User: What surface does this minibinder cover on its target, a DUF4314 domain-containing protein from Bacillaceae?

Target: MTLTEAEQPTSHTVVNKKIIENIQRLYKKGLQVELLNINDKSINIPVGTKAEVVGTDDQGRIFVKLPTNRIISLHFGQDQFKLGG

Starting binder: LSEAEYLRREAAEVLRLALALARLSLSLREQMIVRRIVRRLARRYRRAKSNKERRRATQAAIDFWDELSDYVYDLIQRMKAEKEAAAGGGAHH

Modelled complex:
């Protein structure tokens, strides 16, 4: 296993319970994020759209509210977003 | 699926997520530090010659994820405190 292998994106994530718990702790309601690249092509939002975390679930999905009040889910490790707001 | 292959996939995924967390949250200098640690952890796994050693290397990757997550948690709390101070400062004299 190499650094290059660890840097490759995947279409799915092996979900570890400890990873889920840490994601849930990091992405609490009210946290501001900036959306960069969302893997779900049906979600057509501009790069840099600000969103607010509204919660997480027991599978580590992160739910955010867009400026349009639409709620979408983010998948950690697949969707690109960053802290900011 | 062999135990070795399962362990390899788990270690690779955990390290990939650590790199992702660093990209999402940290300065470029800190990202370089994380990449160096991930490279070392990946090498430790690659050099393992038994499933016992592979389990230990995979656990080390998980432990690093937990430490990195704690660091990012503290960063988020500091950012939140700074934002709250700025909001309170807007109401000050």

Reply: Mainly through its first and third helices, it covers a helical stretch bearing target Ile19, Asn22, Arg25 and Leu26, the loop around Phe76, and strand residues Leu31, Phe81 and Leu83. It also reaches the target's N-terminus. All structures and binding outcomes here are computed, not measured.

User: Does E13D leave binding intact?

Reply: No, it is predicted to impair binding. Binder Glu13, in the first helix, grazes target Thr10 and Val14, while the shorter aspartate makes no stable contact. Lost reach or aspartate's poorer fit in helices may be responsible.

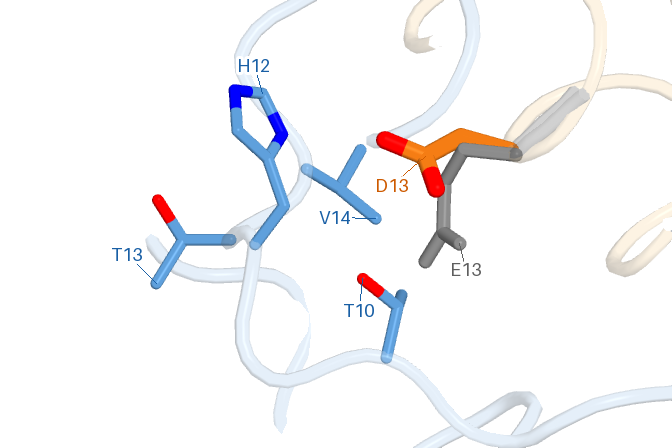
E13D near target Thr10, Thr13 and Val14, with the old side chain gray, the new one orange and target residues blue. Each close-up shows one of several predicted models, with close polar atoms joined by dashes; only those that persist from model to model count as bonds in the text.

User: Does the I76A variant outperform the starting design?

Reply: No, it underperforms by a wide margin in the predictions. Binder Ile76, in the third helix, nestles against target Leu26, Leu31 and Leu83. Alanine reaches only Leu83, the binder shifts, and its Arg8 loses a salt bridge to target Glu5. This hydrophobic patch probably needs a larger side chain.

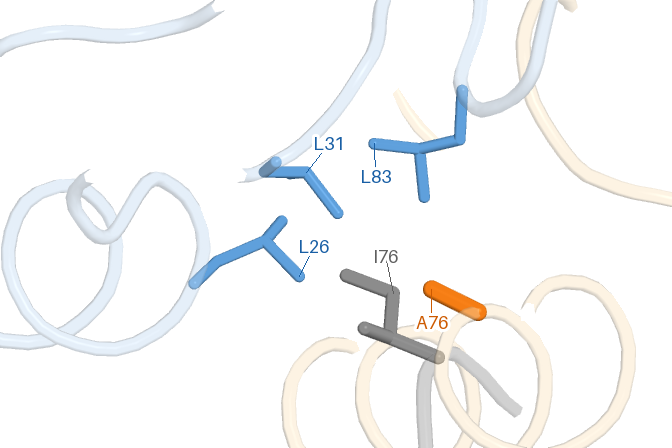
I76A with target Leu26, Leu31 and Leu83.

User: Tell me whether D66N affects binding.

Reply: It seems to: predicted binding weakens. Aspartate and asparagine both hydrogen-bond from the third helix to target Asn22, but binder Glu10 loses its hydrogen bond to target Asn16. The negative charge may also matter, with target Lys18 nearby.

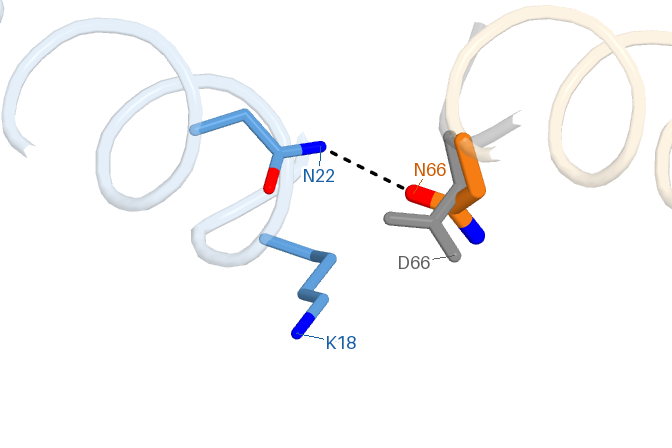
D66N with target Lys18 and Asn22.

User: How's binding affected by A18L?

Reply: Positively, according to the predictions, so A18L is carried forward. Neither residue at this first-helix position makes stable contact with the target. Binder Glu10 even loses its bond to target Asn16, and binder Leu21 its contact with target Leu26. Contacts don't explain the gain, though leucine might brace the binder's own fold.

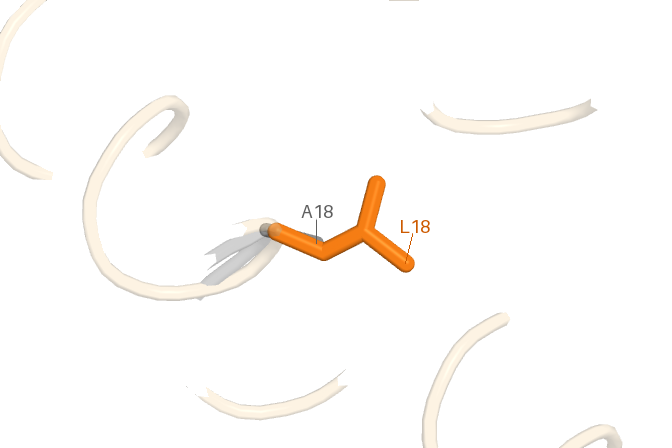
A18L, with no target residue close enough to draw.

User: If the binder also carried E13R, would binding get stronger?

Reply: No, it is expected to weaken instead. In the best design so far, binder Glu13 rests against target Thr13, whereas arginine only brushes target Asn16. The binder shifts, gaining contacts with target His12 and Val15, but its Arg16 loses a hydrogen bond to the backbone of target Gly77. Those gains apparently don't compensate.

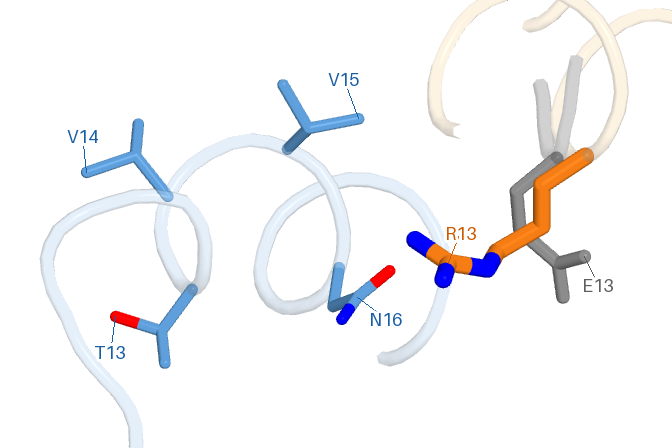
E13R with target Thr13, Val15 and Asn16.

User: Would E10W be a gain or a loss?

Reply: A predicted loss. Binder Glu10, early in the first helix, skims target Val14 and Asn16, while tryptophan lies against Val15 and Asn16. Despite the fuller contact, a bulky ring may suit this partly polar loop less well than glutamate.

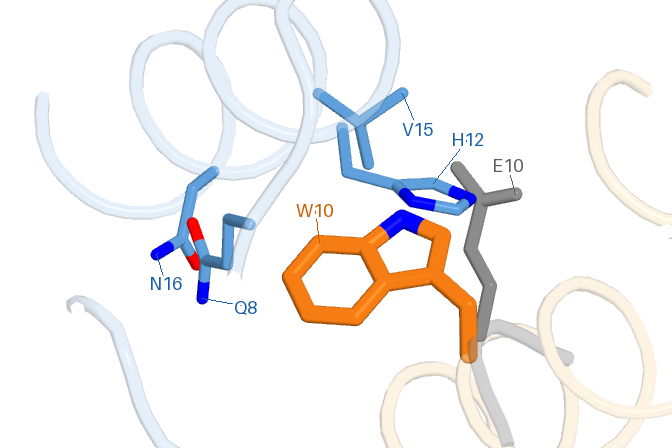
E10W near target Val15 and Asn16, with the old binder laid onto the new pose.

User: Does L17R leave binding intact?

Reply: No, modelled binding suffers. Like leucine, arginine reaches from the first helix to target Ile19 and Phe76, but it brings a charge to these hydrophobic residues, a likely cost. Binder Arg16 also loses its bond to target Gly77, although binder Glu10 regains its bond to target Asn16 and binder Ala20 meets target Phe76.

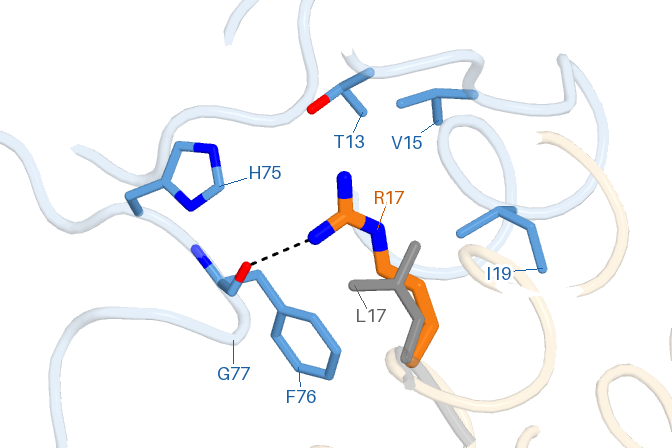
L17R with target Ile19, Phe76 and Gly77.

User: Does L24N outperform the best design so far?

Reply: Yes, it is predicted to, and it joins A18L. Binder Leu24, late in the first helix, touches target Phe76 and Phe81 and makes a backbone-to-backbone hydrogen bond with target Leu83. Asparagine keeps that bond and the Phe81 contact but lets go of Phe76. No added contact explains the gain; perhaps a polar side chain suits this spot near target Tyr27 and Asp79.

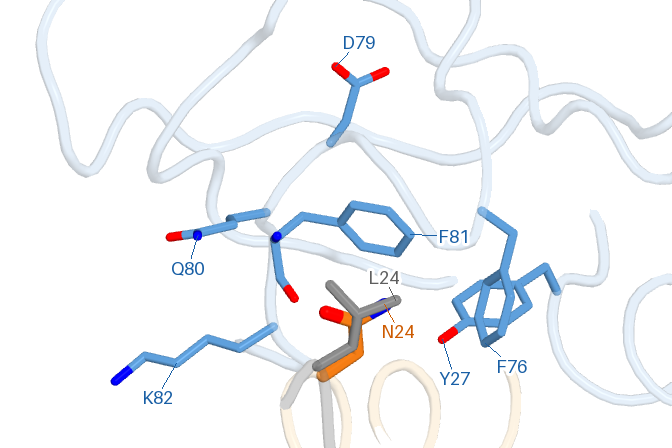
L24N with target Tyr27, Phe76, Asp79 and Phe81.

User: Tell me whether W65F affects binding.

Reply: It seems to: computed binding improves, and the change is kept. Binder Trp65, in the third helix, presses on target Ile19, Asn22, Ile23 and Phe76. Phenylalanine retains only Ile19 and Asn22, and binder Asp66 stops touching target Lys18. The smaller ring may fit more comfortably, although the contacts alone don't show why.

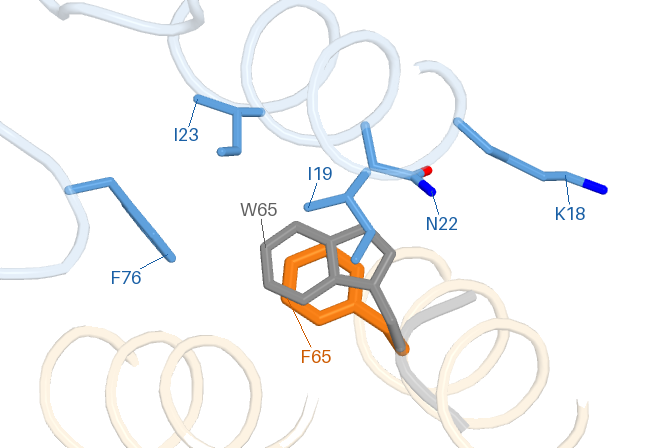
W65F with target Ile19, Asn22, Ile23 and Phe76.

User: How's binding affected by L75M?

Reply: It isn't, really, in the predictions, so leucine stays. Both side chains only graze target Leu83 from the third helix, which probably leaves little to gain from swapping similar hydrophobic residues.

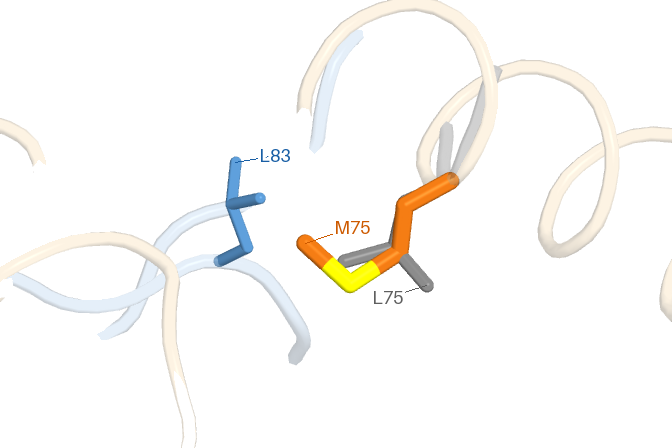
L75M with target Leu83.

User: If the binder carried F65L, would binding get stronger?

Reply: No, it is predicted to weaken sharply. Leucine keeps phenylalanine's contact with target Ile19 but loses Asn22, and binder Val14 comes away from target Ile19. Together with the tryptophan result, this suggests the site prefers an aromatic ring of moderate size.

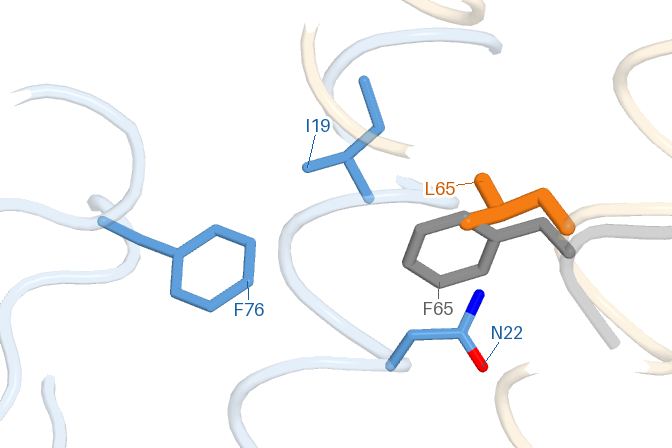
F65L with target Ile19, Asn22 and Phe76.

User: Would L21I be a gain or a loss?

Reply: Neither, as modelled, so it isn't adopted. Both isomers reach from the first helix to target Phe76, and that contact seems indifferent to where the side chain branches.

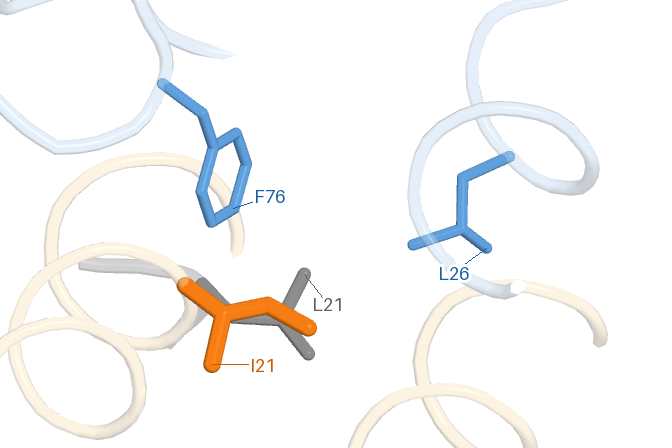
L21I with target Leu26 and Phe76.

User: Does E13Y leave binding intact?

Reply: No, it impairs predicted binding. Binder Glu13 now lightly touches target Thr13 and Val15, and tyrosine sits more firmly against both, so contacts don't explain the loss. With aspartate and arginine also faring worse, glutamate's combination of length and charge may be what suits this position.

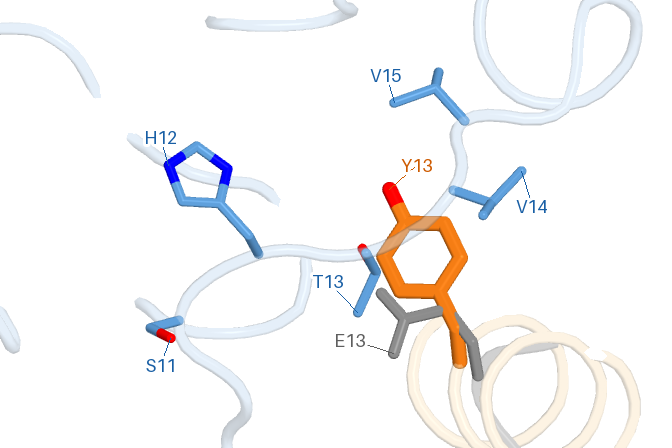
E13Y with target Thr13 and Val15.

User: Does N24Q outperform the best design so far?

Reply: No, they are predicted to perform alike, and asparagine stays. Glutamine preserves the contact with target Phe81 and the backbone bond to Leu83. It also touches target Phe76 and hydrogen-bonds to its backbone and to Tyr27. The cost of shedding water and fixing a longer side chain may offset those additions.

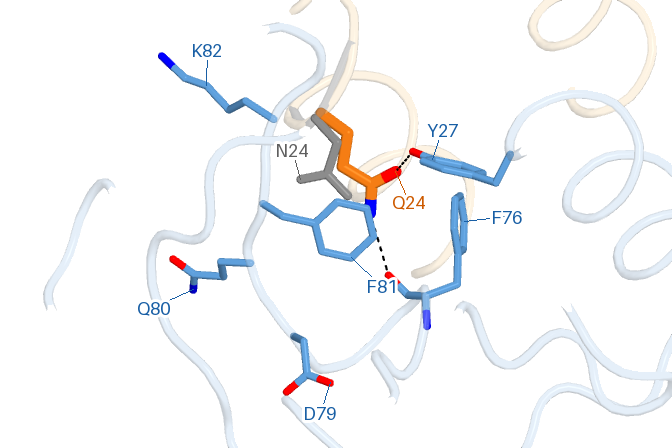
N24Q with target Tyr27, Phe76 and Phe81.

User: Tell me whether D70Q affects binding.

Reply: It doesn't appear to in the predictions, so aspartate remains. Binder Asp70, in the third helix, forms a salt bridge with target Arg25, which glutamine replaces with a hydrogen bond. A neutral polar partner seems sufficient.

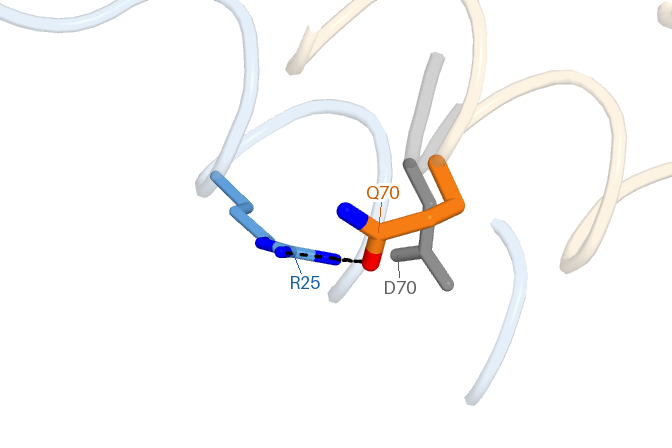
D70Q with target Arg25.

User: How's binding affected by L21E?

Reply: Hardly at all, as computed, and leucine is retained. Glutamate still rests against target Phe76, while binder Asp66 regains contact with target Lys18. Glutamate's methylene groups may supply the little nonpolar surface needed here.

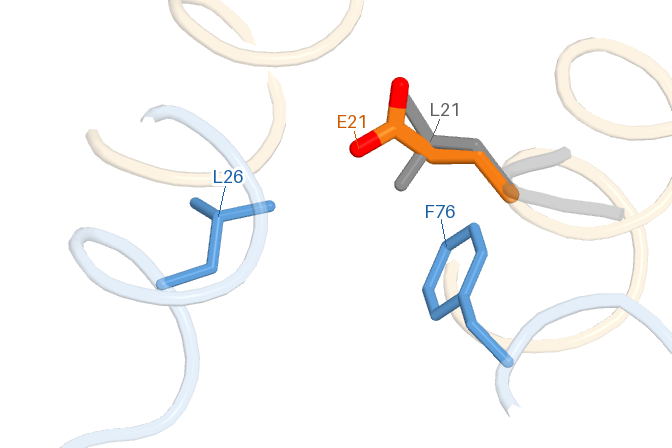
L21E with target Leu26 and Phe76.

User: If the binder carried R23K, would binding get stronger?

Reply: No, it is expected to stay about the same, so arginine stays. Binder Arg23, in the first helix, brushes target Gly77 and Gln80, and lysine only Gln80. The charge is preserved, and such faint contacts probably contribute little.

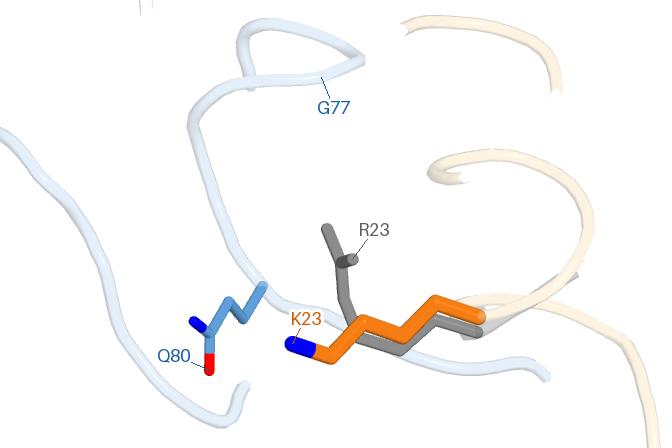
R23K with target Gly77 and Gln80.

User: Which design comes out best overall?

Reply: The one carrying A18L/L24N/W65F, which is predicted to bind far better than the starting design, with a confidently modelled interface.

Its sequence: LSEAEYLRREAAEVLRLLLALARNSLSLREQMIVRRIVRRLARRYRRAKSNKERRRATQAAIDFFDELSDYVYDLIQRMKAEKEAAAGGGAHH

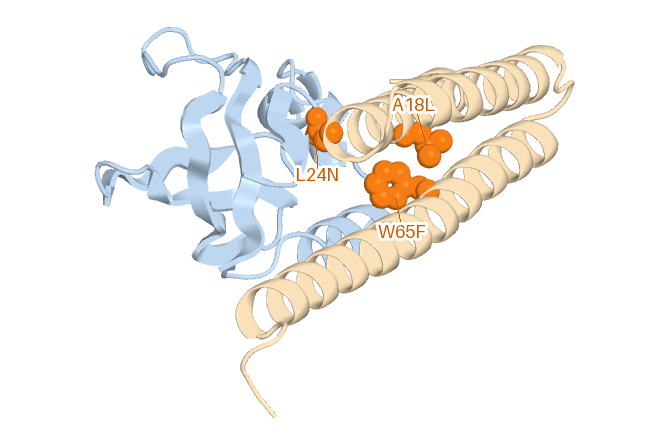
The final complex, with the target pale blue, the binder pale orange and the side chains changed from the start as orange spheres.

User: What does this target want from a binder?

Reply: The predictions favor well-fitted hydrophobic side chains at the main contacts: binder Ile76 against target Leu26, Leu31 and Leu83, binder Phe65 against target Ile19 and Asn22, and binder Leu17 beside target Ile19. Binder Val14, Val72 and Tyr73 add packing, though no candidate tests them.

Around these, they favor an amide at binder position 24, where the backbone pairs with target Leu83, and aspartate at 66, facing target Asn22. Binder Arg16 bonds to target Gly77, a link missing in some weaker candidates. Away from the interface, leucine is preferred to alanine at binder position 18. Binder positions 21, 23, 70 and 75 tolerate the replacements tried.

The predictions argue most strongly against alanine at binder position 76 and leucine at 65. They also disfavor arginine at 17, tryptophan at 10 and the replacements tried for Glu13, even where these add contact with the target.